# Fitting a minibinder to a Chryseolinea split barrel

One phenylalanine, on a loop of the target, meets both a strand and a helix of the starting 91-residue minibinder. The target is a general stress protein FMN-binding split barrel domain-containing protein from Chryseolinea. Every structure and outcome here is inferred by computation, and none is measured.

Target sequence: MESNIEKLKALVGKCRVGMLGCWEDEETPIRFRPMSHVDVDDSGNLWFFTSADPEKMEQLKKHPAIQLTYSCENESTYLNISGAAHLSTNKGKMRELFNPYVKAWFPRGLEDPGIALLVVRPLEVEYWVSDENKMLQNQRLMGREEAIGAKDLHGKLHV

Starting binder: SLFAVKDLEYPDGSTAKLSLDRKGVAVMEIKANGKTVNLKIDLSKYKDPDKEIMKRFKKLLEKYKDDETIRKMLNMLQFMMLVFSKLWRRQ

Backbone model:
Amino acid sequence: MESNIEKLKALVGKCRVGMLGCWEDEETPIRFRPMSHVDVDDSGNLWFFTSADPEKMEQLKKHPAIQLTYSCENESTYLNISGAAHLSTNKGKMRELFNPYVKAWFPRGLEDPGIALLVVRPLEVEYWVSDENKMLQNQRLMGREEAIGAKDLHGKLHV
Amino acid sequence: SLFAVKDLEYPDGSTAKLSLDRKGVAVMEIKANGKTVNLKIDLSKYKDPDKEIMKRFKKLLEKYKDDETIRKMLNMLQFMMLVFSKLWRRQ
């Protein structure tokens, strides 16, 4: 039987780009920005390279809640992840996760003083796995499924 | 006053944009392949906003079924609008 972390890794592994939204305050809109994970670890955390200035670091400490979505239409997989995020400057982990895509965003590589890791700890994961038209049908029923915990092509993971 | 925003620009110059304001008005715009696709829904007018979202996107998906780029963007934005709607209702 597949564990919730194994299921999360499988679902996220089908996806390359997520949309990350962060809460700053009650008057600032949640702005979703594209981000590509470099790892989903054995504890279920998602790892991203990011540019972290002091203002963003302070904002994240005050408001660690995030929303992360994946829309992987080619794999018929959609994910909605509620969680908390923090920054890490662990050099060992950065070396482990570094790859050519990261170099395109950070040409100085790990010597870039603004490079950091964003670590997302999922707290609630909703997912849909569908064929070409099933996502539309599940979305039409999402309110009832969400409220009642319907099981067809929709499920929740708690990590 | 906006509640949530998603704006994507692609290398070919196409765009996919979605916003939801705090009063419940959702706005979508796609610009791709020389076409502009728009949708505006006042979610506060519906007991089941998700049903109305899916109904409106079904019509757009039928209209643009032969444009793979627009169809993929519509599917992604439909999902995101349902996420925005859920977050808005929970506040």

The binder's first strand pairs with target Ile30 and Phe32, the phenylalanine in question, while its second helix lies across the target's sheet. Each trial mutates the incumbent, the best binder so far. Mutated residues always belong to the binder.

## Trial 1: Phe3 to Leu, Asn75 to Pro

Phe3, in the first strand, packs against target Ile30 and shares a backbone hydrogen bond with it. Asn75, in the second helix, grazes target Glu73 and Tyr78. Say we make both mutations: gain, loss, or no real change in binding?

Prediction: A large loss. Pro75 packs against target Tyr78 and Lys134. Leu3 keeps the backbone bond but loses the packing, and neighbouring binder residues lose contacts with target Phe32 and Met19. The strand seems to loosen, though this trial cannot separate the two mutations.

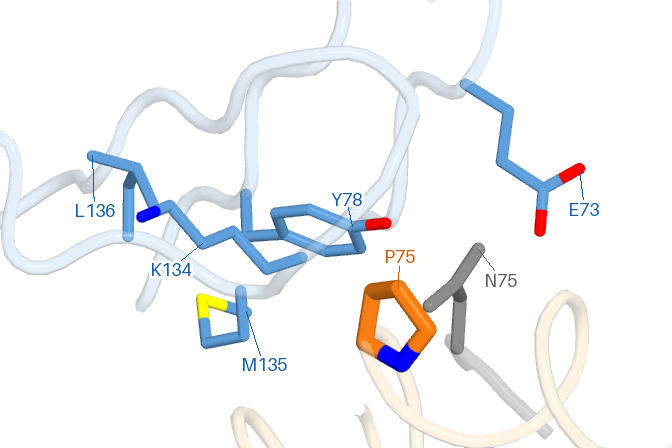
Asn75 to Pro near target Glu73, Tyr78 and Lys134, with the old side chain gray, the new one orange and target residues blue. In every panel, a dashed line is a polar contact in that particular model; the discussion ignores those that don't recur across predictions.

## Trial 2: Met54 to Gln

Met54, in the first helix, only brushes target Gln139. Would glutamine tighten or loosen the grip?

Prediction: Neither, likely. Gln54 rests against target Met135 and hydrogen-bonds to the backbone of Leu136. These contacts may merely repay the cost of taking an amide out of water.

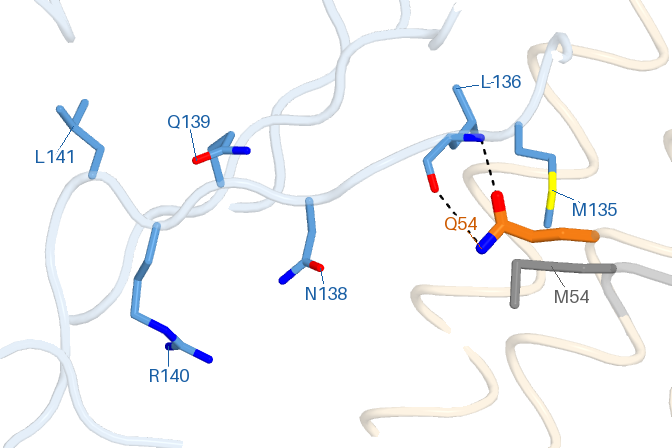
Met54 to Gln, with target Met135, Leu136 and Gln139.

## Trial 3: Gln78 to Leu

Gln78, in the second helix, packs against target Gln139 and hydrogen-bonds to it. If we introduce leucine, does binding go down?

Prediction: Yes, it drops. Leu78 touches target Met135 and Leu136 instead and offers no side-chain hydrogen bond. The position may prefer a polar residue.

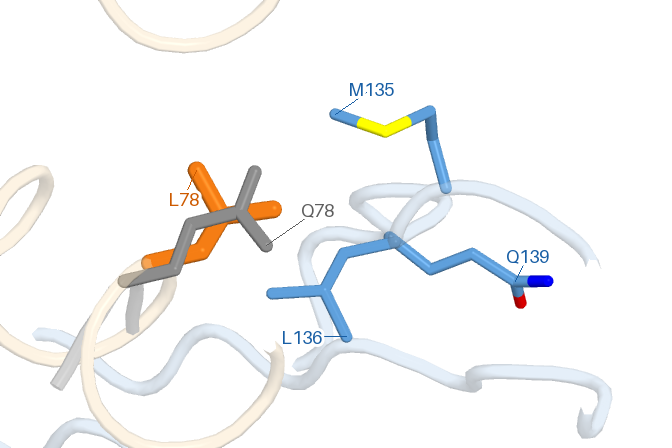
Gln78 to Leu, with target Met135, Leu136 and Gln139.

## Trial 4: Phe3 to Val, Lys72 to Glu

Phe3 sits against target Ile30, while Lys72, in the second helix, lightly touches target Glu73 and Asn74. Do these mutations leave affinity intact?

Prediction: No, affinity drops sharply. The binder finds no reliable placement, so there are no new contacts to read. Valine may be too small, or Glu72 may repel target Glu73.

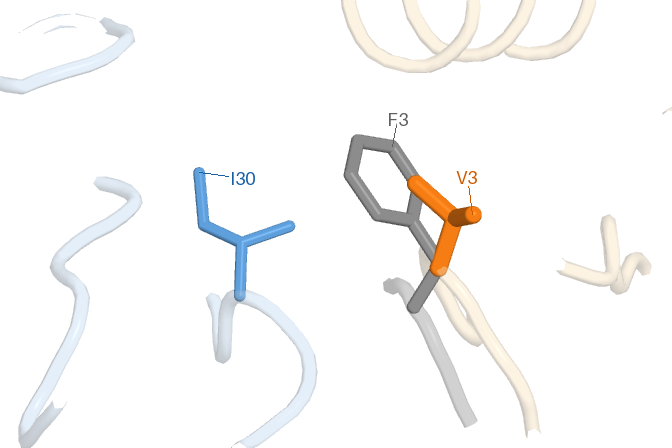
Phe3 to Val, with target Ile30.

## Trial 5: Lys58 to Gly

Lys58, in the first helix, has no lasting contact with the target. Is the effect of glycine on affinity positive, negative, or null?

Prediction: Positive. Gly58 makes no lasting contact either, so the contacts do not explain the gain. This variant becomes the incumbent.

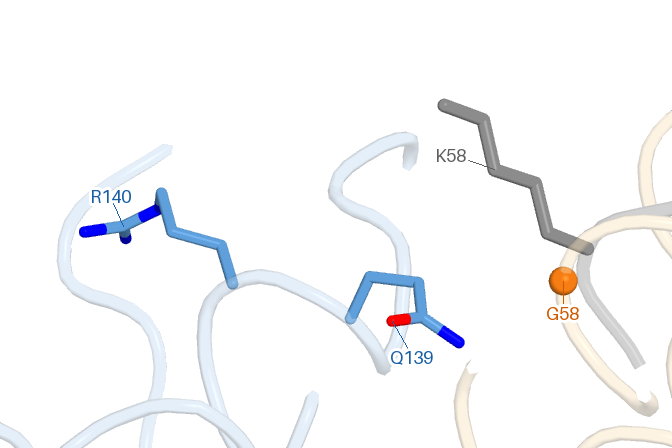
Lys58 to Gly, with target Gln139 and Arg140.

## Trial 6: Asn75 to Asp, Met76 to Leu

In the incumbent's second helix, Asn75 hydrogen-bonds to target Glu73 and Met76 leans on target Ser71. Where does the double mutant land relative to the incumbent?

Prediction: Below it. Asp75 hydrogen-bonds to target Tyr78 but brings a negative charge close to Glu73, and Leu76 only skims target Met19 and Ser71. Repulsion and poorer packing are both plausible causes.

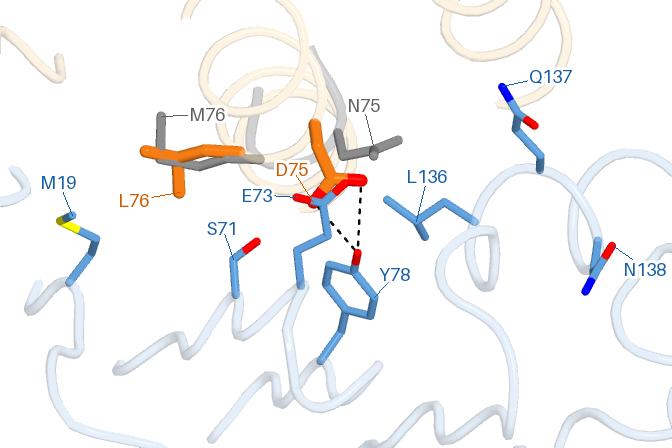
Asn75 to Asp and Met76 to Leu, with target Met19, Ser71, Glu73 and Tyr78.

## Trial 7: Phe3 to Leu

Phe3 still meets target Ile30 through both backbone and side chain. Say we install leucine alone: gain, loss, or no real change in binding?

Prediction: A large loss. The backbone bond survives, but the side-chain packing goes and the binder shifts, lifting its Leu8 off target Pro34. A broad aromatic ring probably seats the strand, and this mutation could by itself account for trial 1.

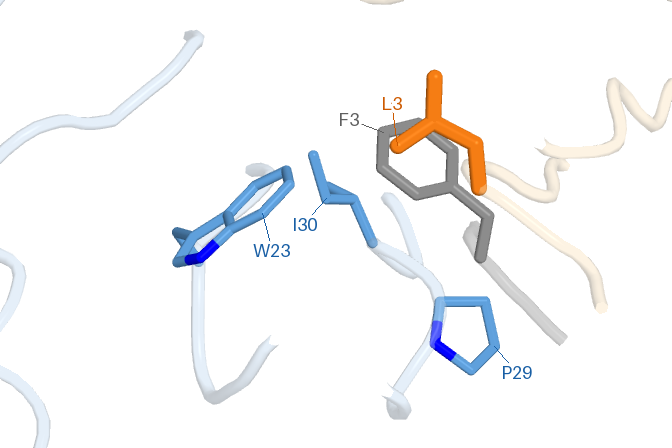
Phe3 to Leu, with target Trp23, Pro29 and Ile30.

## Trial 8: Gln78 to Leu

With Gly58 in place, Gln78 no longer touches the target consistently. Would leucine now tighten or loosen the grip?

Prediction: Loosen it. Leu78 finds no steady partner either, so the contacts leave this unexplained. Leucine fares worse in both backgrounds, which suggests the lost hydrogen bond is not the whole story in trial 3.

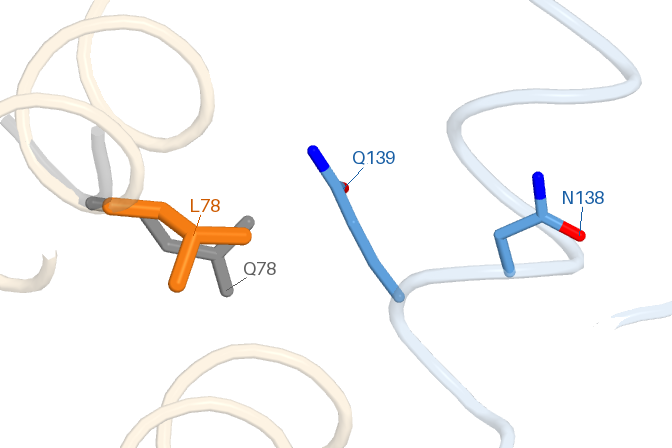
Gln78 to Leu, with target Asn138 and Gln139.

## Trial 9: Ala4 to Leu

Ala4, in the first strand, grazes target Pro29 and Ile30. If we introduce leucine, does binding go down?

Prediction: Yes, it drops. Leu4 packs against target Ile30, while binder Phe3 stops doing so. The bulkier side chain may crowd the junction between strand and loop.

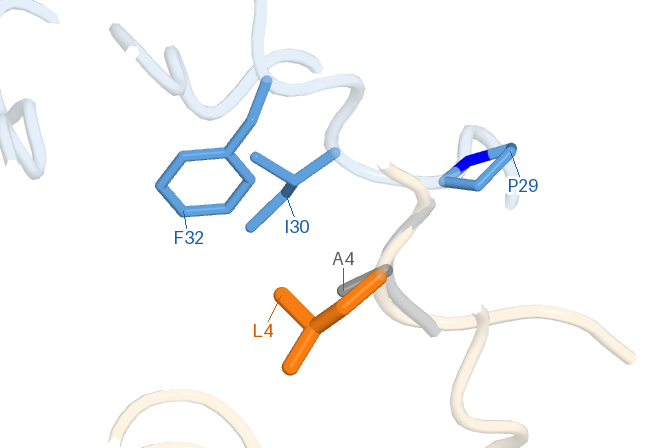
Ala4 to Leu, with target Pro29, Ile30 and Phe32.

## Trial 10: Leu61 to Ala, Phe79 to Met

Leu61, in the first helix, brushes target Gln137. Phe79, in the second, nestles among target Tyr78, Leu79, Asn80, Trp128 and Met142. Does this pair leave affinity intact?

Prediction: No, affinity falls steeply. The binder shifts, Ala61 grazes target Lys134, and Met79 packs against target Thr69, Tyr78 and Trp128. A flexible chain probably fills this partly aromatic pocket less well than a ring, though Ala61 may share the blame.

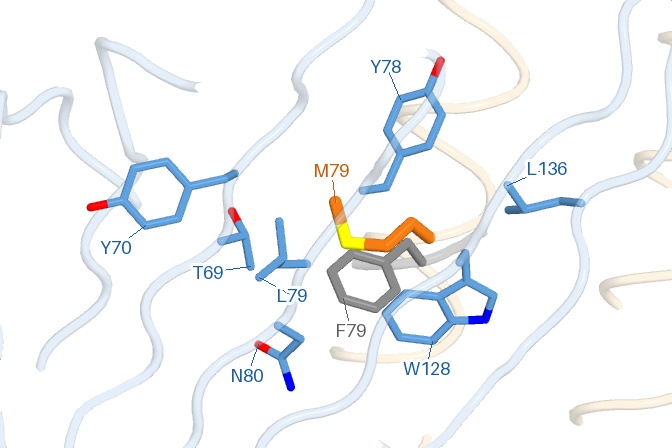
Phe79 to Met, with target Thr69, Tyr78, Leu79, Asn80 and Trp128.

## Trial 11: Leu61 to Phe, Leu82 to Val

Leu61 lies just within reach of target Gln137, and Leu82, in the second helix, rests on target Met142. Is the effect on affinity positive, negative, or null?

Prediction: Null. Phe61 packs against target Gln137, Val82 falls short of the target, and binder Lys86 loses its salt bridge with target Glu126. The changes may cancel, or each may matter little.

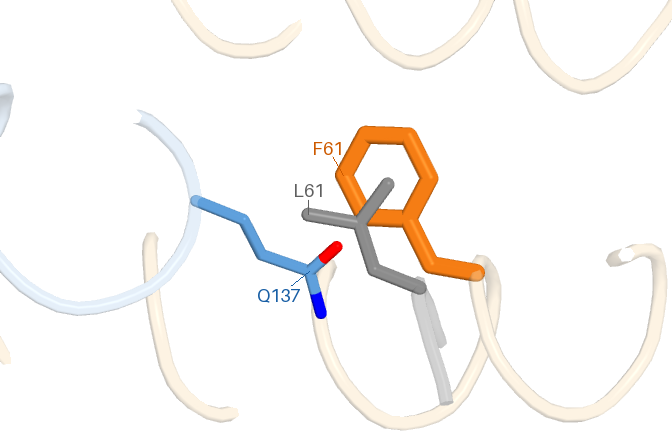
Leu61 to Phe, with target Gln137.

## Trial 12: Arg71 to Phe

Arg71, in the second helix, forms a salt bridge with target Glu73. Where does the phenylalanine variant land relative to the incumbent?

Prediction: On par. Phe71 has no steady target contact, so the bridge appears dispensable, as ion pairs exposed to water often are.

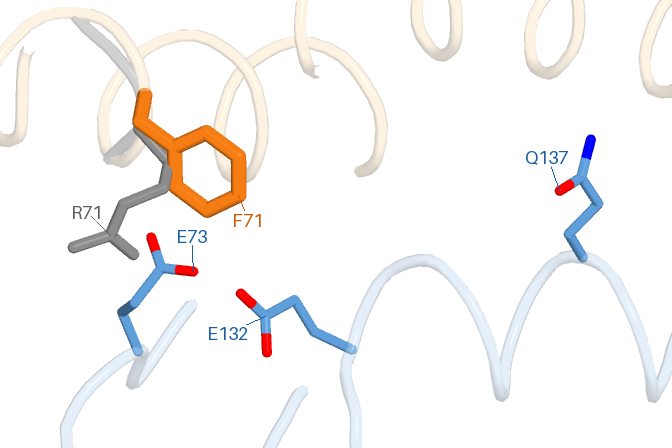
Arg71 to Phe, with target Glu73, Glu132 and Gln137.

## Trial 13: Asn75 to Pro, Met76 to Ala

Asn75 hydrogen-bonds to target Glu73, and Met76 touches target Ser71. Say we make both mutations: gain, loss, or no real change in binding?

Prediction: Gain. Pro75 packs against target Glu73 and Met135, and the backbone of Ala76 hydrogen-bonds to Glu73. Proline may reshape the helix and free a backbone amide while small alanine allows a close approach, but neither is tested alone. The pair joins the incumbent.

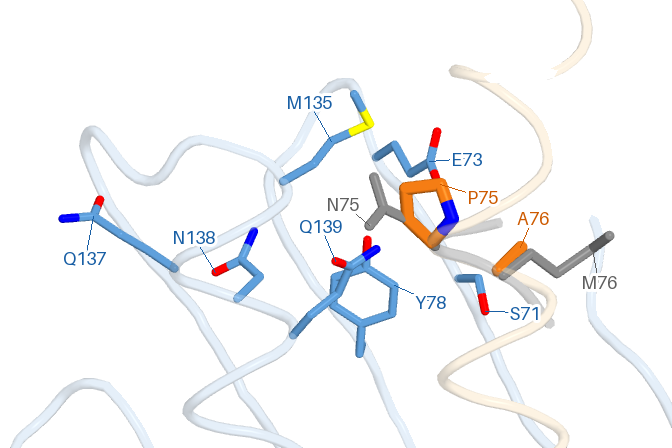
Asn75 to Pro and Met76 to Ala, with target Ser71, Glu73, Tyr78 and Met135.

## Trial 14: Lys6 to Met

Lys6, in the first strand, lies against target Met19. Would methionine tighten or loosen the grip?

Prediction: Tighten it. Met6 reaches both target Met19 and Phe32, and binder Phe3 trades target Ile30 for Trp23. Methionine offers similar reach without a charge, which likely suits this greasy patch. The mutation is kept.

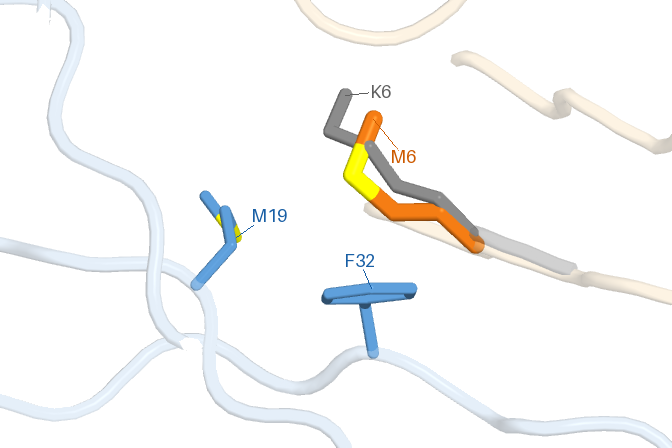
Lys6 to Met, with target Met19 and Phe32.

## Trial 15: Leu61 to Met, Leu87 to Asn

Leu61 now grazes target Gln139, while Leu87, in the second helix, packs against target Trp23 and Gln67. If we introduce both mutations, does binding go down?

Prediction: No, it holds steady. Met61 makes no lasting contact, and Asn87 keeps only target Trp23. Both positions may be peripheral enough to tolerate these swaps. The incumbent stays.

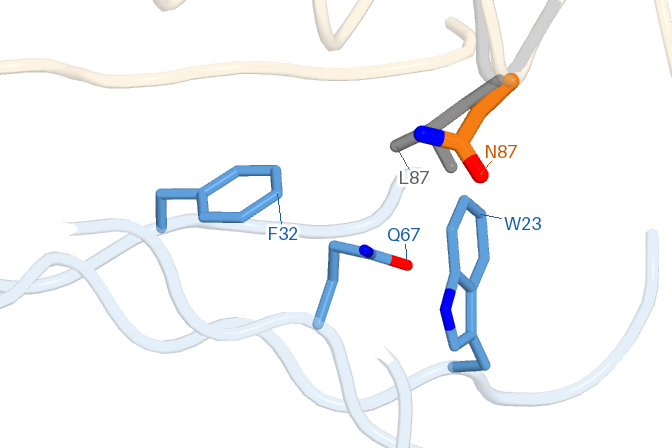
Leu87 to Asn, with target Trp23, Phe32 and Gln67.

## The resulting design

The best design comes from trial 14 and carries Lys6 to Met, Lys58 to Gly, Asn75 to Pro and Met76 to Ala. Its interface is confidently modelled, and its predicted binding is far better than the starting binder's.

Final binder: SLFAVMDLEYPDGSTAKLSLDRKGVAVMEIKANGKTVNLKIDLSKYKDPDKEIMKRFGKLLEKYKDDETIRKMLPALQFMMLVFSKLWRRQ

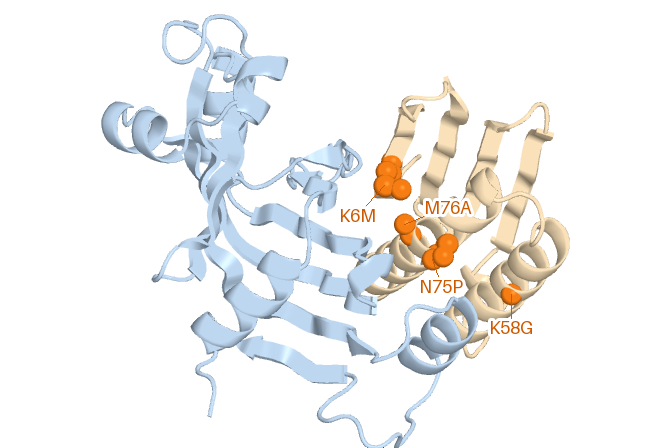
The final complex, with the target pale blue, the binder pale orange and side chains that differ from the start as orange spheres.

## What this target wants

The predictions favor a binder strand whose backbone pairs with target Ile30 and Phe32. That strand does best with aromatic Phe3 near target Trp23, small Ala4, and nonpolar Met6 against target Met19 and Phe32.

On the second helix, they favor Phe79 in the pocket by target Tyr78 and Trp128, Gln78 near target Gln139, and Pro75 with Ala76 beside target Glu73. Binder Met80, Val83 and Phe84 add nonpolar packing but go untested. Gly58 is favored for reasons the contacts do not reveal, while binder positions 54, 71, 82 and 87 appear more tolerant.

The predictions argue against smaller aliphatic residues at binder position 3 and leucine at 4 or 78. Less certainly, because these changes come in pairs, they discourage replacing the ring at 79 or placing acidic side chains near target Glu73.